# A minibinder against a UBC core domain

The target is a UBC core domain-containing protein from Bilateria.

Target sequence: VKEDRNPEIFTPETIYENRIYSLKIECGPKYPEAPPFVRFVTKINMNGVNSSNGVVDPRAISVLAKWQNSYSIKVVLQELRRLMMSKENMKLPQPPEGQCYSN

Starting binder: EEEERELIIELDEEEDVEGLSPAEIRRRARARLERIRRERREEGEEEGVRYAFIQSWRRLPDGEWEYTVVLAIAQ

Backbone model:
């Protein structure tokens, strides 16, 4: 197990490397004038994401907090990826991959 | 700029995931990711490319949309 993640052979940029995350993104009735509702289905420890239910706090994510109607899901995903590489997130301990939030 | 080269979003295919468990959806997403990686390797794609793709989408009541998205952080 440890050798599958050994830095000498594999050098991940963040603690999130080698993981698959599933998200649900709901475009509400005012989309694209308002940002979509975003939540992780798979558990993640990341600032701005509620650790109990996976809901992404729109006030904590710049793209969602300063939403523009020209933005798309691509922009939201790019911002989430960028935040995973930030100093406050990049080394946070993570739950086992593949666990999902309830409901 | 360099994050745009590192994040490939695939929108050319969708699956009907209605009724599937999260585990089943994740398994299908992993299989799709492996196919994408194999195809791109055959084309000479460099390591370190990251992927996000829309696994499925559906229309909600009131004309809204819900997307199930895979964000693969892999190397």

All structures and binding outcomes here are computational predictions, and none has been measured.

## Step 1: Arg50 to Tyr

The Arg50 to Tyr variant is predicted to perform better than the starting binder. Arg50, on the binder's second strand, lies against target Arg81, putting like charges together. Tyrosine keeps that contact and also reaches target Met85, so the gain probably reflects less repulsion and more packing. This variant becomes the parent sequence, on which the next change is made.

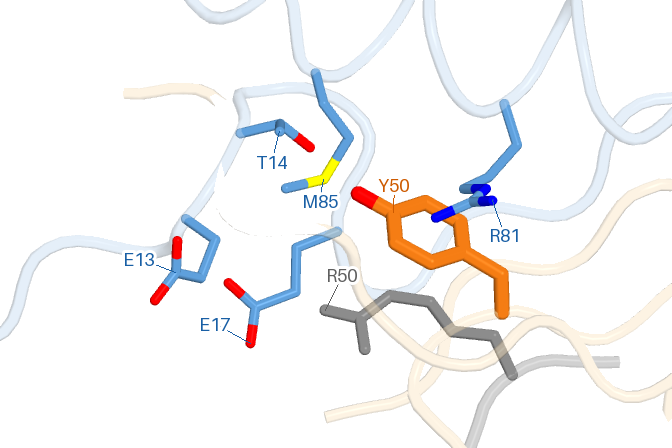
Arg50 to Tyr, with the old side chain in gray, the new one in orange and target residues, including Arg81 and Met85, in blue. Dashes in these pictures mark polar contacts in a single prediction; some don't hold up in repeat predictions, and the text doesn't count them.

## Step 2: Glu66 to Asp and Leu71 to Phe

With Glu66 to Asp and Leu71 to Phe, both on the third strand, the complex is expected to form less readily. Asp66 keeps the salt bridge to target Lys24 but withdraws from target Glu26. Phe71 retains the backbone hydrogen bond to target Tyr21 and touches target Arg81 as well as Met84. These contacts do not clearly explain the loss, and neither change is kept.

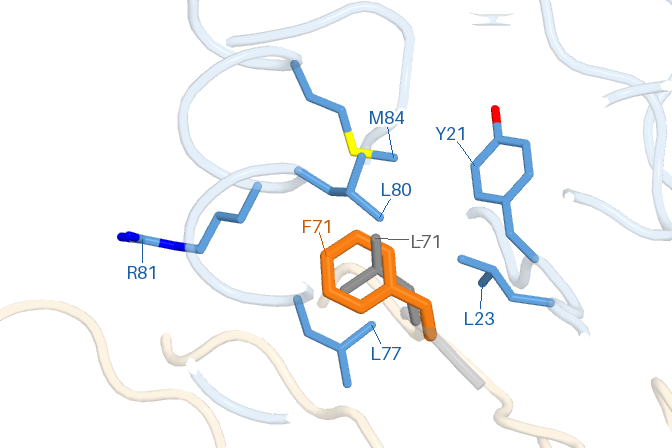
Leu71 to Phe, among target Tyr21, Arg81 and Met84.

## Step 3: Glu3 to Val

Given Glu3 to Val, predicted binding is diminished. Glu3 sits in the binder's opening loop and only grazes target Met85, yet the variant cannot be placed reliably on the target. So marginal a contact offers no explanation. Glu3 stays.

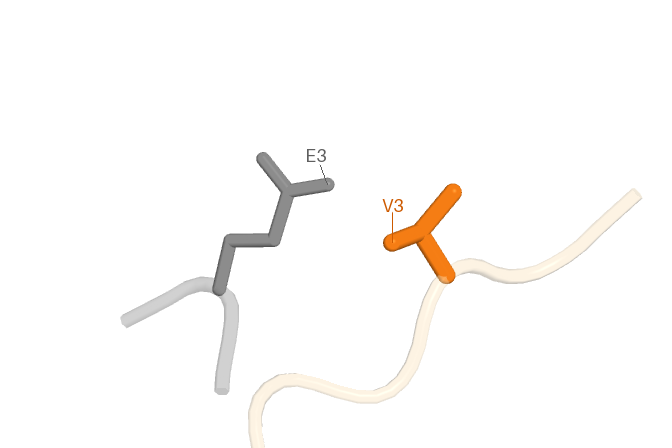
Glu3 to Val, laid onto the parent's pose, with no target residue close enough to draw.

## Step 4: Tyr67 to Lys

With Tyr67 to Lys, the binder likely ranks far below the parent sequence. Tyr67, on the third strand, pairs its backbone with target Ile25 and rests its ring on target Cys27 and Ile73. Lysine yields no dependable pose, presumably because a flexible, charged chain is a poor substitute on this nonpolar patch. Tyr67 is retained.

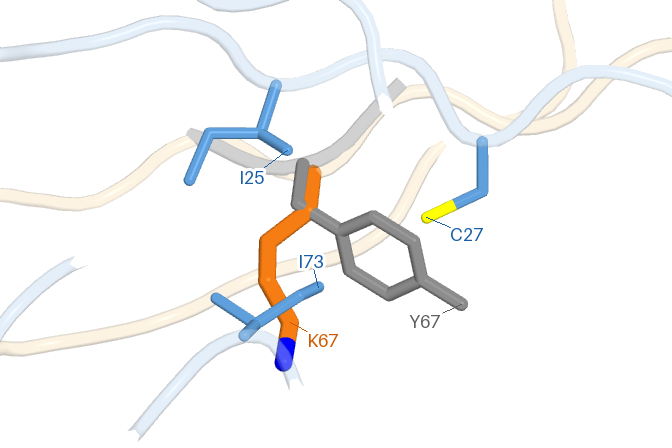
Tyr67 to Lys, beside target Ile25, Cys27 and Ile73.

## Step 5: Leu7 to Phe and Tyr67 to His

In the variant carrying Leu7 to Phe and Tyr67 to His, modelled recognition of the target is poorer. In the parent sequence, Leu7 on the first strand touches target Gln78, and Tyr67 covers target Cys27 and Ile73. The variant's placement is uncertain. Histidine may be too small and polar, or phenylalanine too bulky, but the effects cannot be separated. Both are dropped.

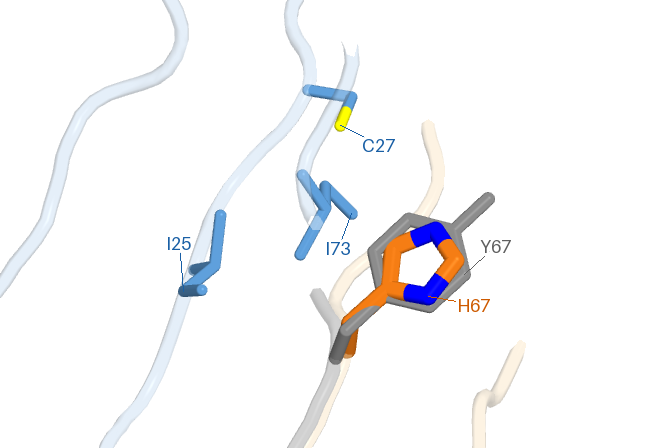
Tyr67 to His, beside target Ile25, Cys27 and Ile73.

## Step 6: Leu71 to Asp and Gln75 to Val

The variant with Leu71 to Asp and Gln75 to Val is predicted to perform far worse than the parent sequence. Leu71 normally leans on target Met84, and the terminal Gln75 on target Phe10. No convincing complex emerges. Burying a carboxylate beside methionine is a plausible cause, although the valine may contribute. The parent sequence stands.

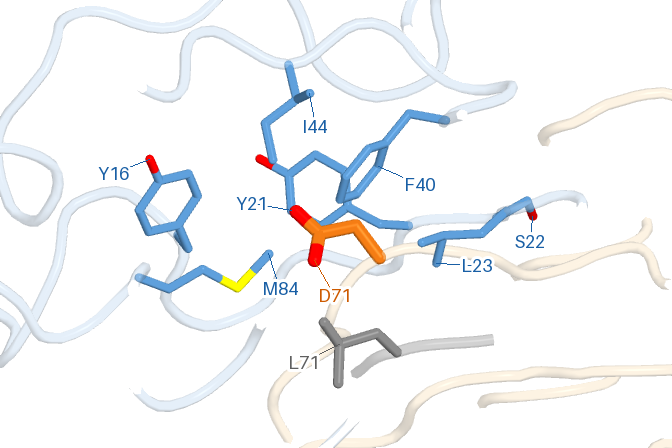
Leu71 to Asp, laid onto the parent's pose near target Tyr21, Leu23 and Met84.

## Step 7: Val69 to Phe and Ile73 to His

Upon changing Val69 to Phe and Ile73 to His, the complex is expected to form far less readily. Val69, on the third strand, fits against target Ile25 and Leu77, while the binder's Ile73, in the following loop, meets target Tyr16, Glu17 and Tyr21. A ring at 69 could crowd the paired strands, and histidine could weaken the loop's packing, but there is no trustworthy pose to check. Neither is kept.

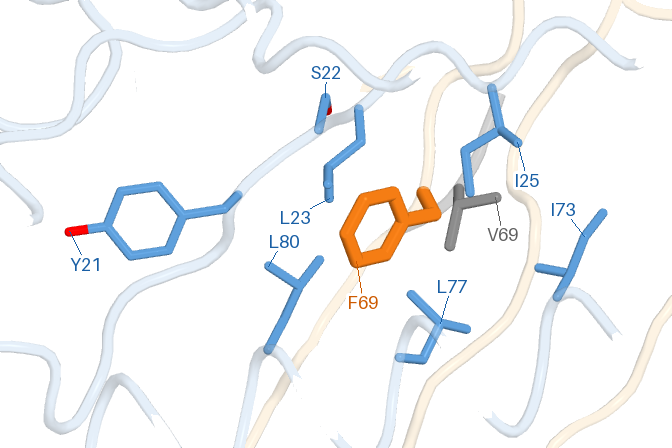
Val69 to Phe, laid onto the parent's pose near target Leu23, Ile25 and Leu77.

## Step 8: Arg26 to Val and Leu60 to Tyr

Given Arg26 to Val and Leu60 to Tyr, predicted binding is essentially unaltered. On the binder's helix, Arg26 makes a salt bridge to target Glu97 and a hydrogen bond to the backbone of target Ile20; valine simply packs against Ile20. On the second strand, Tyr60 loses the leucine's contact with target Glu26. New packing elsewhere, including binder Ile54 against target Ile73, may offset these losses. The parent sequence is unchanged.

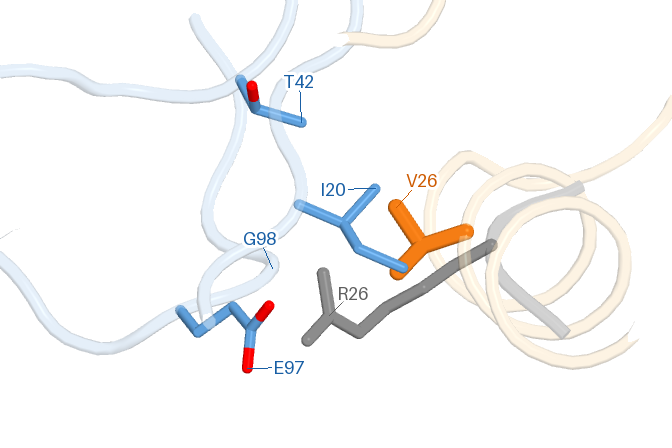
Arg26 to Val, near target Ile20, Thr42, Glu97 and Gly98.

## Step 9: Arg5 to Trp and Pro22 to Ala

With Arg5 to Trp and Pro22 to Ala, the binder likely ranks below the parent sequence. Arg5, in the opening loop, has a backbone hydrogen bond to target Arg81 and touches target Met85, while Pro22 on the helix only brushes target Cys100. The variant has no well-defined pose, leaving the cause unclear, and is set aside.

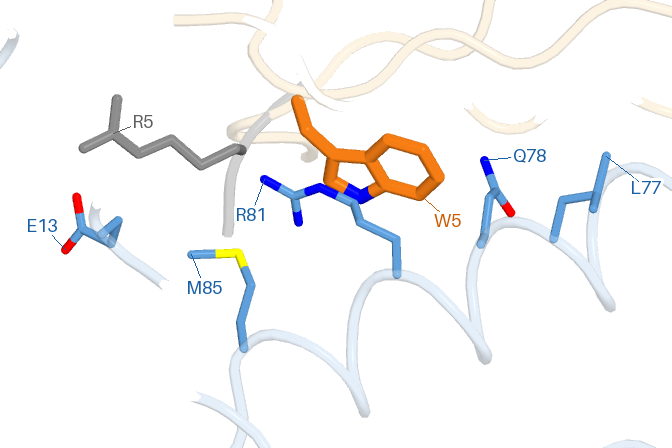
Arg5 to Trp, near target Gln78, Arg81 and Met85.

## Step 10: Glu64 to Arg

In the Glu64 to Arg variant, modelled recognition of the target is better. Glu64, early in the third strand, sits close to the similarly charged target Glu26. Arginine forms a salt bridge with it while staying against target Gly28. Turning repulsion into attraction is the likely benefit, and Arg64 joins the parent sequence.

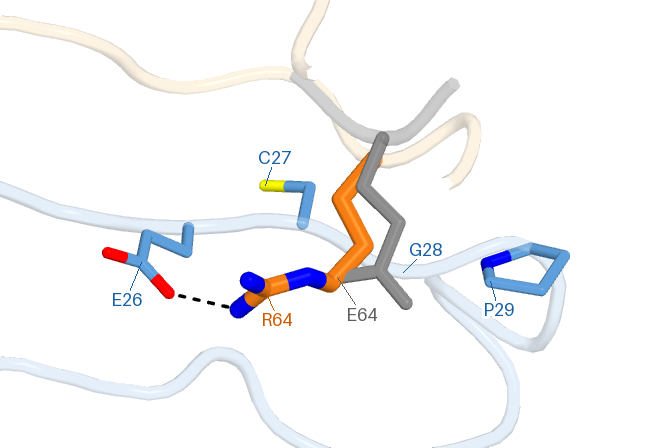
Glu64 to Arg, beside target Glu26, Gly28 and Pro29.

## Step 11: Arg30 to Leu

The Arg30 to Leu variant is predicted to perform worse than the parent sequence. From the binder's helix, Arg30 lies against target Ile20 and pairs its charge with target Glu97. Leucine preserves only the packing, which suggests that the salt bridge matters, though contacts also shift elsewhere. Arg30 stays.

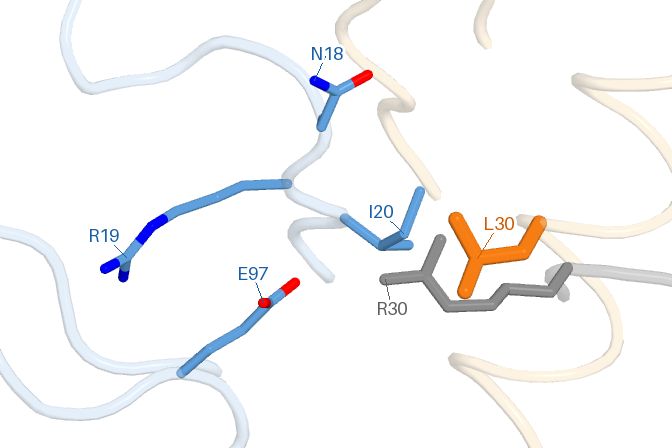
Arg30 to Leu, near target Ile20 and Glu97.

## Step 12: Ile73 to Lys

Upon changing the binder's Ile73 to Lys, the complex is expected to form far less readily. The isoleucine nestles against target Tyr16, Glu17 and Tyr21, with its backbone hydrogen-bonded to target Asn18 and Arg19. Lysine gives no reliable arrangement, perhaps because its charge is costly to bury among the aromatic rings. It is not kept.

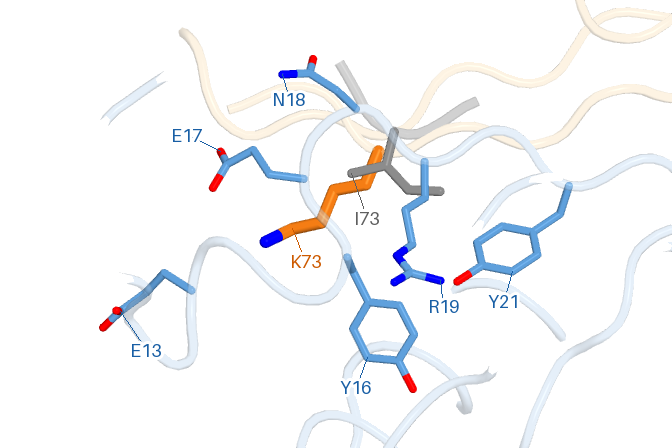
Ile73 to Lys, among target Tyr16, Glu17 and Tyr21.

## Step 13: Arg26 to Phe and Thr68 to Leu

Given Arg26 to Phe and Thr68 to Leu, predicted binding is improved. Arg26 by now only skims the target, whereas Phe26 settles against target Ile20, Thr42, Glu97 and Gly98. On the third strand, Leu68 gives up the threonine's hydrogen bond to target Lys24 and makes only glancing contacts. The ring's broad packing looks the likelier source of the gain, but neither change is tested alone. Both are carried forward.

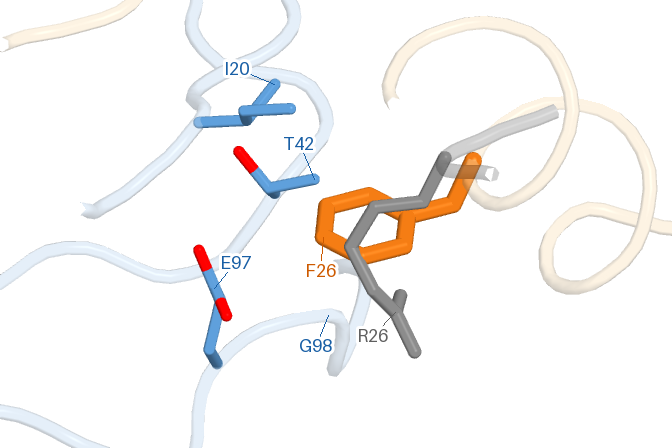
Arg26 to Phe, near target Ile20, Thr42, Glu97 and Gly98.

## Step 14: Glu1 to Gln and Arg30 to Leu

With Glu1 to Gln and Arg30 to Leu, the binder likely ranks below the parent sequence. Its first residue makes no lasting target contact in either form. Leu30 again forfeits the salt bridge to target Glu97, and binder Phe26 slips off target Glu97 and Gly98. Together with step 11, this points to the missing arginine. Both changes are dropped.

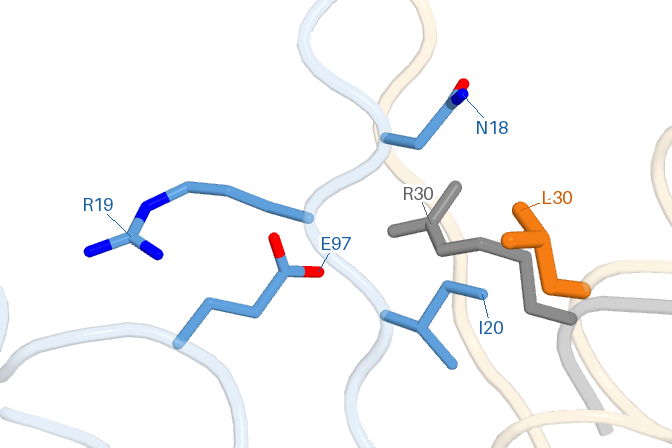
Arg30 to Leu, with target Asn18, Arg19, Ile20 and Glu97.

## Step 15: Arg5 to Asp and Ile73 to Pro

In the variant carrying Arg5 to Asp and Ile73 to Pro, modelled recognition is better. Arg5 has no stable contact at this stage, while Asp5 forms a salt bridge with target Arg81. Pro73 loses the backbone pairing with target Asn18 and Arg19, consistent with proline's lack of an amide hydrogen. Its backbone instead bonds to target Arg81, and its ring sits among target Tyr16, Tyr21, Met84 and Met85. Either change could help, and both enter the parent sequence.

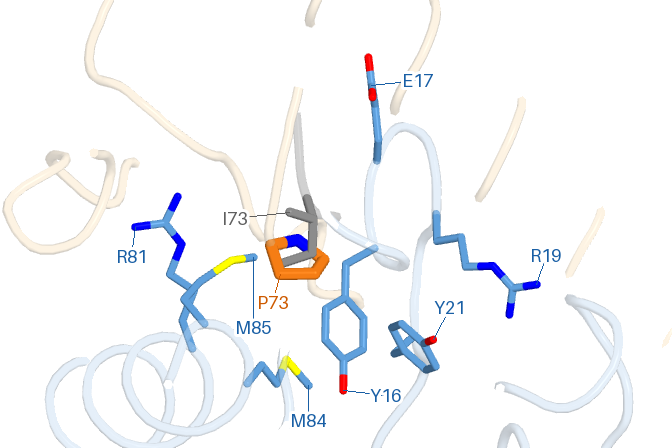
Ile73 to Pro, among target Tyr16, Tyr21, Arg81, Met84 and Met85.

## Step 16: Pro73 to Val

The Pro73 to Val variant is predicted to perform worse than the parent sequence. Valine restores the backbone bonds to target Asn18 and Arg19 and touches target Glu17, but leaves the cluster of tyrosines and methionines. Binder Asp5 also loses its packing against target Arg81. The proline arrangement appears to be worth more than the recovered hydrogen bonds, and Pro73 stays.

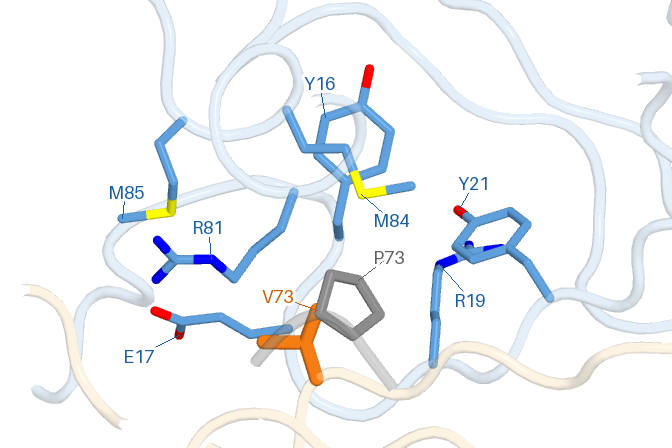
Pro73 to Val, near target Tyr16, Glu17, Tyr21 and Met84.

## Step 17: Arg64 to Glu

Upon changing Arg64 to Glu, the complex is expected to form far less readily. Arg64 pairs with target Glu26 and lies along target Cys27 and Gly28; with glutamate back, the binder has no credible placement. Renewed repulsion is the natural reading, in agreement with step 10. Arg64 is retained.

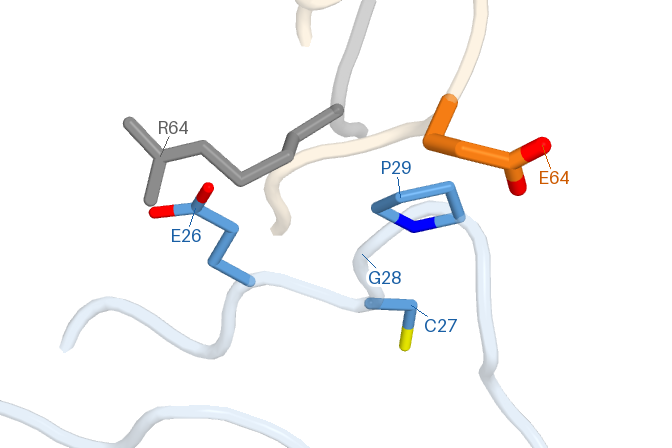
Arg64 to Glu, beside target Glu26, Cys27 and Gly28.

## Step 18: Ala74 to Ile

Given Ala74 to Ile, predicted binding is about the same. In the binder's closing loop, isoleucine makes fuller contact with target Tyr16, Glu17 and Met85, which alanine scarcely reaches. The contacts do not reveal why this brings no clear benefit. The parent sequence keeps Ala74.

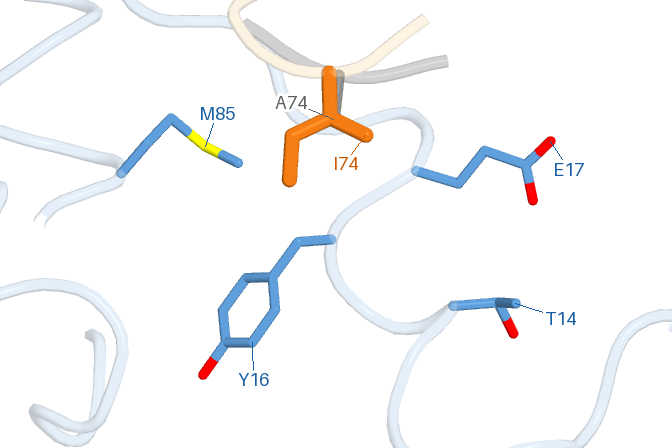
Ala74 to Ile, near target Tyr16, Glu17 and Met85.

## What this target wants from a binder

The best design is that of step 15, predicted to rank far above the start and to have a confidently modelled interface. It carries Arg5 to Asp, Arg26 to Phe, Arg50 to Tyr, Glu64 to Arg, Thr68 to Leu and Ile73 to Pro.

Final binder: EEEEDELIIELDEEEDVEGLSPAEIFRRARARLERIRRERREEGEEEGVYYAFIQSWRRLPDGRWEYLVVLAPAQ

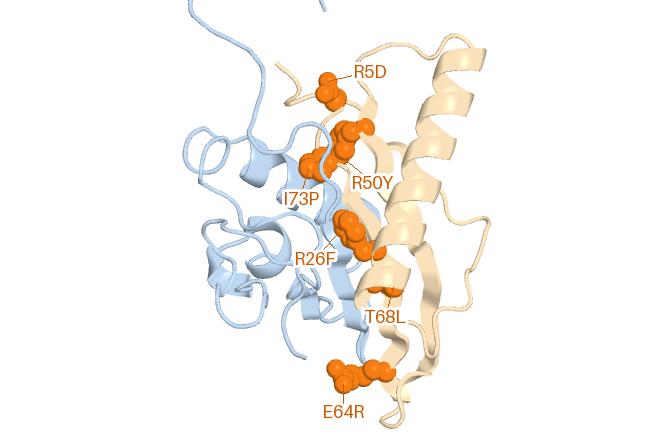
The final complex, with the target in pale blue, the binder in pale orange and side chains that differ from the start as orange spheres.

The predictions favor a binder that pairs a strand with the target's own, bonding the backbones of binder Trp65, Tyr67, Val69 and Leu71 to target Cys27, Ile25, Leu23 and Tyr21. Along that strand they favor tyrosine at 67 and aliphatic side chains at 69 and 71, though the latter positions are varied only alongside other changes. Just beyond it, proline at 73 suits the target's tyrosine and methionine cluster.

Around this core, the predictions favor complementary charges: arginine at 64 for target Glu26, arginine at 30 for target Glu97, and a neutral tyrosine at 50 in place of a positive charge beside target Arg81. Binder Asp5 against target Arg81 and binder Phe26 against target Ile20 also appear useful, although neither is tested alone.

The things to avoid, on these predictions, are like charges facing target Glu26 from position 64 or target Arg81 from position 50, loss of the arginine at 30, charged side chains at the packing positions 67, 73 and probably 71, and possibly bulky rings at 69 and 71.